Side-chain choices for a minibinder against ribosomal protein bL17

A surface that mixes arginines and lysines with small hydroxyl groups and exposed hydrocarbon is an awkward thing to bind. A partner has to cover the greasy parts while compensating the charged and polar groups for the water they lose. That is the problem at this site on large ribosomal subunit protein bL17, from Bacteria candidate phyla, and the binder here is a 78-residue miniprotein.

The target sequence is: MRHQKSGKKLGRTRDPRKALLRSLATSFVLNNGKIKTTKTKAQAVRPIIEKYITASKKNELAVKRNLEKYFYTGKAVKKLLEEIGPKYKDRKGGYTRIIKIGPRSGDQAQMVSLELV

The starting binder is: MVRIVELTEEEIKKLNSPSAKYLLEQHRKGNRVLAIIFRDKKGNWDVALYYLEKDKNGKEQFVVFEARPMTEEEIKNQ

All structures, and all verdicts on whether binding rises, falls or holds, are computed rather than measured. Each mutant is made from the best binder so far, which I call the working design, and is compared with it.

Should the binder carry E25A, its predicted affinity holds about steady. E25, on the binder's second helix, hydrogen bonds to target S105, while alanine makes no lasting contact. That bond seems to be worth little, perhaps because water serves the serine equally well. The replacement is not kept.

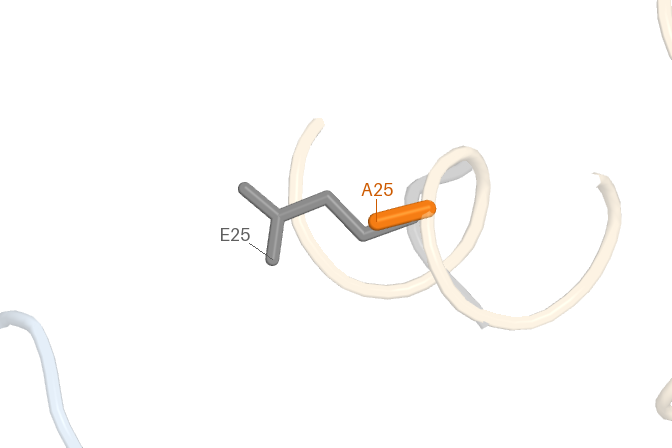
E25A is shown with the old binder laid onto the new pose, the old side chain gray and the new one orange; target residues, blue in close-ups, are too distant to be drawn here. Here and below, any dashes link polar atoms that lie close in one sampled model; the description keeps to bonds found in a majority of the models.

The F65W variant's modelled grip is no tighter or looser than before. On the binder's fourth strand, phenylalanine rests against target M111, whereas tryptophan lies against target R104, and binder W45 gains a backbone hydrogen bond to target R14. The larger ring apparently trades one contact for others of similar value, so F65 stays.

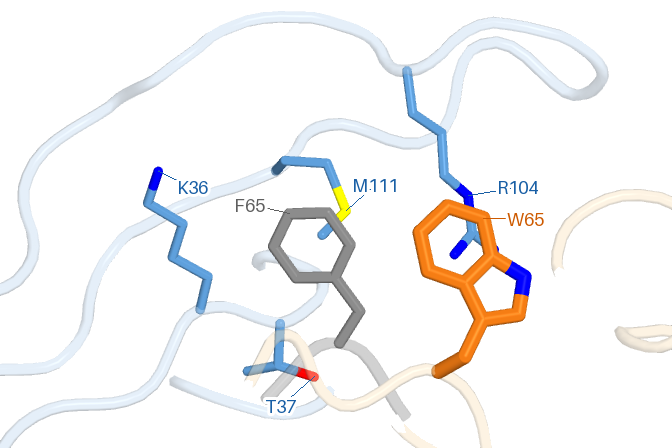
F65W is shown with target K36, T37, R104 and M111.

Carrying F38M, the complex appears as stable in the model as the working design. F38, on the binder's second strand, covers target S23, T26 and Y72. Methionine keeps S23 and Y72 but loses T26, while binder V2 picks up contact with Y72. A flexible hydrophobic chain seems an adequate substitute for the ring, but offers no reason to switch.

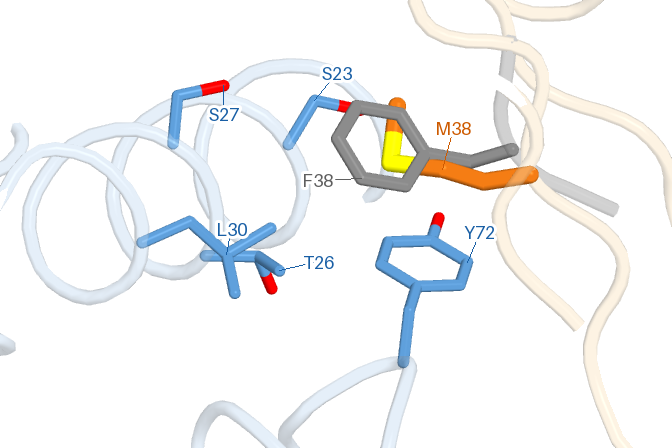
F38M is shown with target S23, T26, S27, L30 and Y72.

What V63K does to predicted binding is weaken it. V63, on the binder's fourth strand, leans on target K36. The mutant cannot be placed reliably, so its contacts are unknown. Putting lysine beside lysine may be repulsive, and giving up valine, a good strand former, may also cost something. V63 stays.

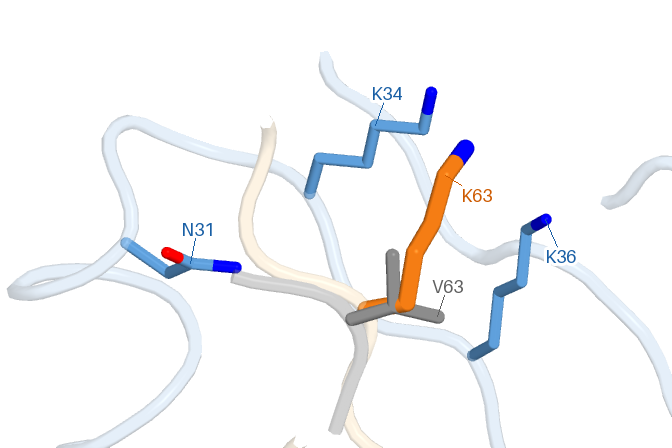
V63K is laid onto the earlier design's pose, with target N31, K34 and K36.

Given Y22R and F65E together, the model expects greatly improved binding. On the binder's second helix, Y22 lies against target R104. Arginine preserves that contact, despite the like charges, and adds a salt bridge to target D107. On the fourth strand, E65 exchanges phenylalanine's contact with target M111 for a salt bridge to R104. Binder Y50 also gains a hydrogen bond to target S27. A plausible reading is that the binder now answers a positive and a negative group with their opposites, though this mutant alone cannot divide the credit. Both replacements enter the working design.

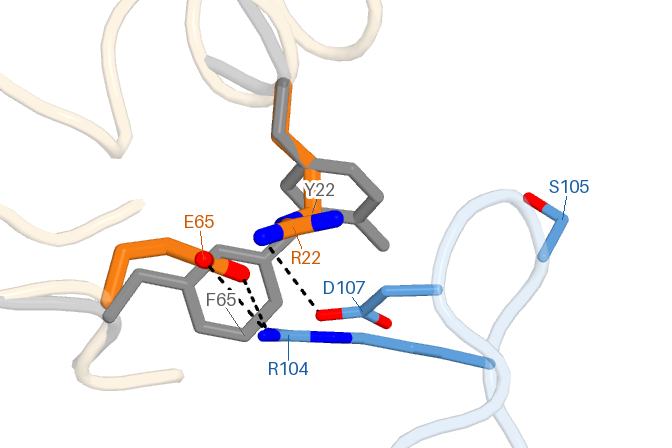
Y22R and F65E are shown with target R104, S105 and D107, the old binder laid onto the new pose.

Should the binder carry V63E and A67R, its affinity is predicted to fall sharply. These fourth-strand positions contact target K36 and L20 respectively, and the mutant yields no trustworthy pose. Glutamate might look like a partner for K36, but both replacements put charge where small nonpolar groups sat. Either could be responsible, and neither is kept.

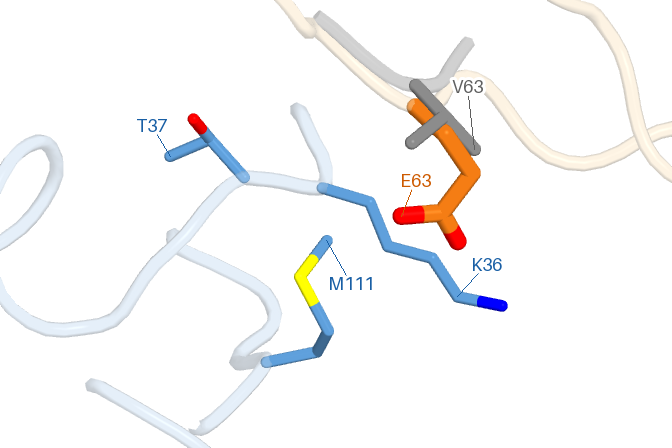
V63E is laid onto the earlier design's pose, with target K36, T37 and M111.

With M1V and N44F, the computed grip is looser than before. M1, on the binder's first strand, shares a backbone-to-backbone hydrogen bond with target Y72, which valine only grazes. On the third strand, phenylalanine contacts target R14 just as asparagine does. Elsewhere, binder V64 gains contact with target I35, and binder Y50 loses its bond to S27. The missing backbone bond is a reasonable suspect, but the two replacements are not separated here, and both are dropped.

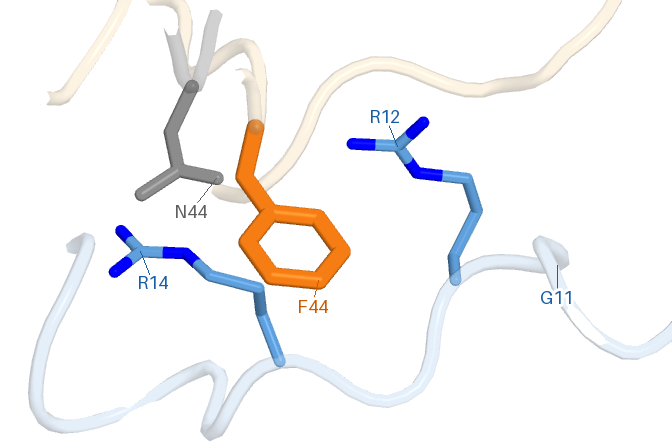
N44F is shown with target G11, R12 and R14.

Carrying A48N, the modelled complex appears far more stable than the working design. Alanine on the binder's third strand hardly reaches target S23. Asparagine sits against it and hydrogen bonds to both S23 and S27, one turn apart on a target helix. An amide can both donate and accept hydrogen bonds, which probably makes it a good match for these hydroxyls. Binder F62 also gains contact with target I35, while binder Y50 gives up S27 and binder P69 leaves target R14. N48 is carried forward.

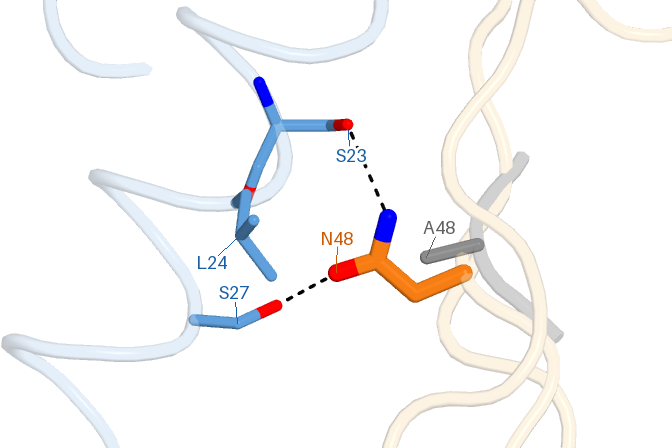
A48N is shown with target S23, L24 and S27.

What D40M does to computed binding is weaken it greatly. D40, on the binder's second strand, touches target Y72 and forms a salt bridge with the target's R22. Methionine retains only Y72. The binder's M1 backbone bond, its V2 contact with target L30 and the snug fit of N48 against S23 also go, although P69 regains R14. The charge pair likely helps seat this whole side of the binder, and D40 stays.

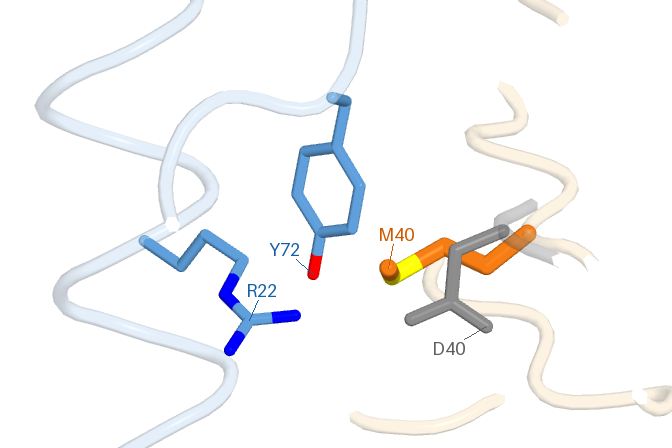
D40M is shown with target R22 and Y72.

Given R22Y, which restores the binder's starting tyrosine, the model expects much diminished binding. Tyrosine still lies against target R104 and removes the close approach of like charges, but it cannot form the salt bridge to target D107. This isolates one half of the earlier pair: with E65 present, the binder's arginine matters a great deal, probably through that bridge. It is retained.

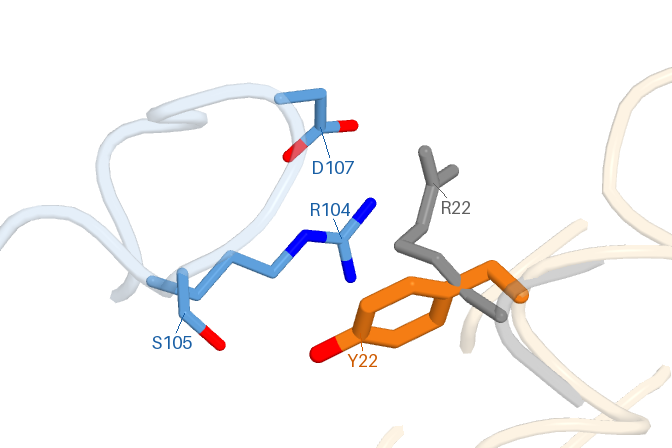
Binder R22Y is shown with target R104, S105 and D107.

Should the binder carry G43M and A67L, its expected affinity drops steeply. Position 43, on the third strand, has no persistent target contact with either residue. On the fourth strand, leucine extends alanine's contact with target L20 to L24 and K41. Yet binder M1 loses its backbone bond, V2 leaves target L30, and D40 fits less closely against target R22. Leucine may prop the surfaces apart, or losing glycine may strain the binder's fold. Neither replacement is kept.

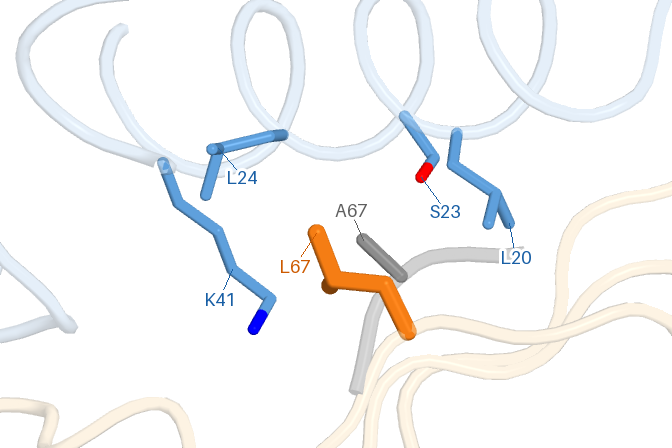
A67L is shown with target L20, S23, L24 and K41.

The M1I variant's predicted grip is much looser than before. Like valine, isoleucine only brushes target Y72 and lacks methionine's backbone bond to it. Binder V2, D40 and F62 lose packing against target L30, R22 and I35 respectively, and a new bond from binder R22 to the backbone of target S105 does not compensate. Valine and isoleucine both branch next to the main chain, which may hinder its approach. M1 stays.

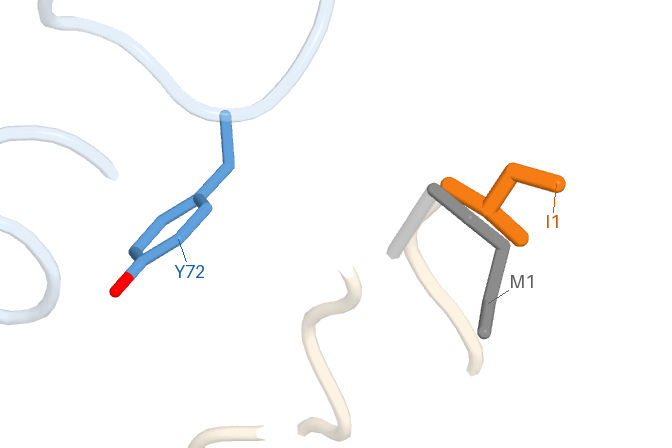
M1I is shown with target Y72.

Carrying R22P and E66H, the complex is predicted to be less stable than the working design. Proline, usually a poor fit within a helix, only skims target R104 and D107, and the salt bridge is gone. Fourth-strand position 66 swaps a faint contact with target K41 for one with L20. The binder shifts, its K29, Y51 and E65 finding hydrogen bonds to target S105, R104 and K41, while its first strand loses contacts with Y72, L30 and T73. Losing arginine is the likelier cause, given R22Y, but histidine may contribute. Both are set aside.

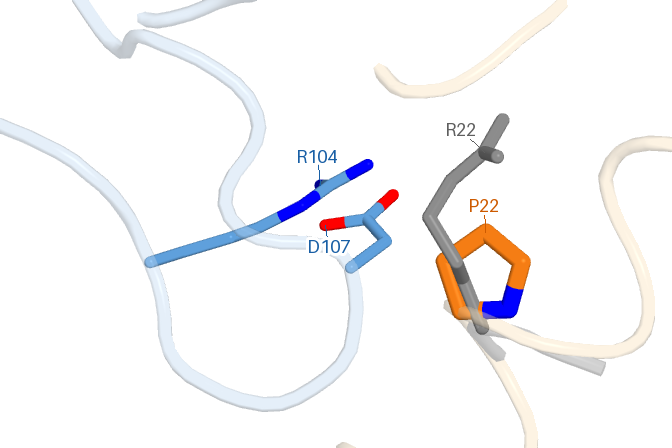
Binder R22P is shown with target R104 and D107, the old binder laid onto the new pose.

What F62M does to modelled binding is strengthen it. On the binder's fourth strand, phenylalanine contacts target S27, N31 and I35, and its backbone pairs with that of target K36. Methionine keeps only N31 and the backbone bond, while binder V2 gains contact with target Y72. These contacts do not readily explain the gain, though a flexible chain may let the binder settle more easily. M62 joins the working design.

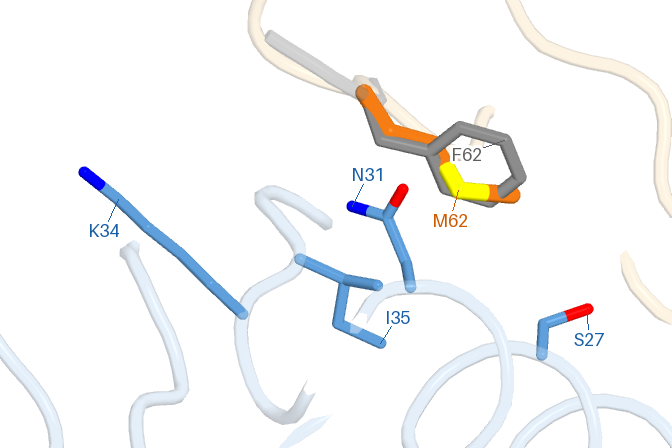
F62M is shown with target S27, N31, K34 and I35.

Given I36T, the model expects essentially unaltered binding. Isoleucine on the binder's second strand is only just within reach of target S27, and threonine makes no consistent contact. The position seems too peripheral for the new hydroxyl to help, so I36 stays.

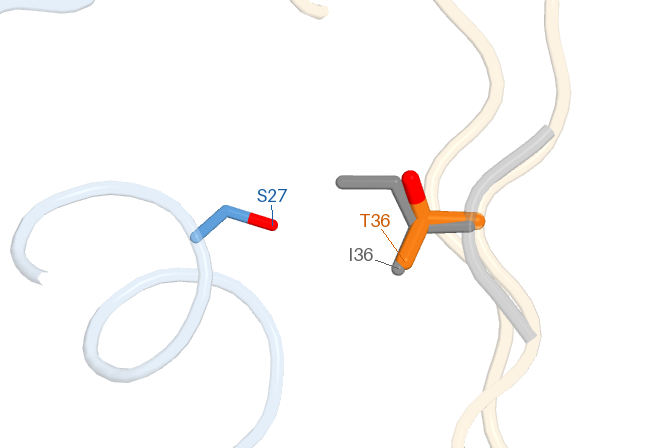
I36T is shown with target S27.

Should the binder carry P69I, its computed affinity falls. Both residues, on the fourth strand, touch target R14, P16 and A19, so the local contacts do not explain it. Farther away, binder F38 gains target L30, but M1 and V2 lose their hold on Y72 and D40 loses its salt bridge. Proline's rigid backbone may help set the binder's angle, and it is retained.

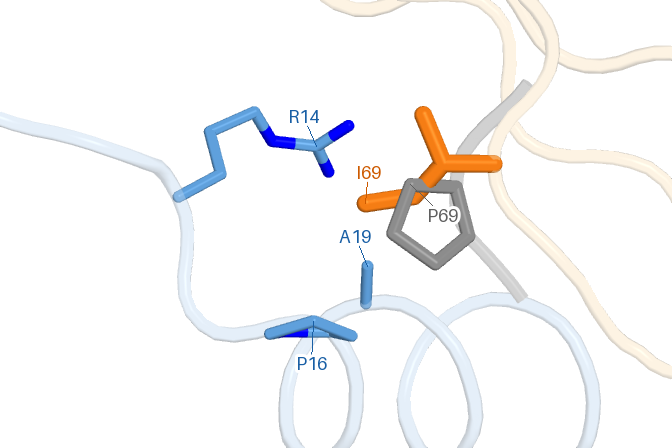
P69I is shown with target R14, P16 and A19.

The best design overall carries Y22R, A48N, F62M and F65E. Its predicted binding is far better than that of the start, and its interface is modelled with confidence.

Its sequence is: MVRIVELTEEEIKKLNSPSAKRLLEQHRKGNRVLAIIFRDKKGNWDVNLYYLEKDKNGKEQMVVEEARPMTEEEIKNQ

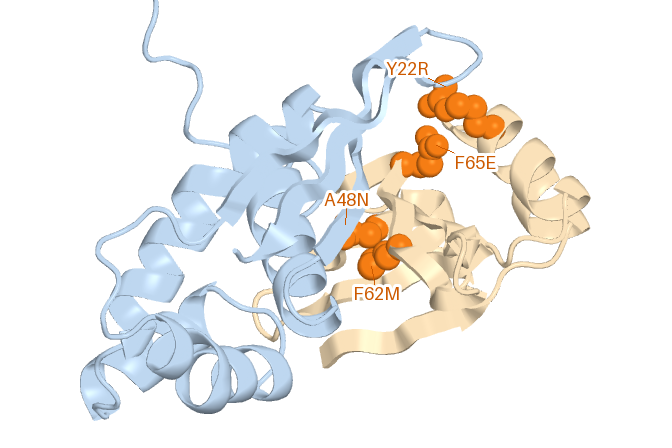
The whole final complex is shown with the target pale blue, the binder pale orange and the side chains that differ from the start as orange spheres.

For this target, the predictions favor well-placed polar partners: binder arginine at 22 for target D107, aspartate at 40 for target R22, and asparagine at 48 for target S23 and S27. Single replacements support each of these. Binder E65, D46 and E72 also pair with target R104, R14 and R12, although their separate contributions are untested.

Around those partners, the predictions favor keeping the backbone bonds from binder positions 62 and 64 to target K36, and from position 1 to target Y72, with methionine at 1 and 62, valine at 63 and proline at 69. Binder positions 25, 36 and 38 tolerate the alternatives tried. They disfavor isoleucine at 1, lysine at 63, and losing the charge at 22 or 40. Valine at 1, glutamate at 63 and large residues at 67 are also best avoided, though that evidence comes only from double mutants.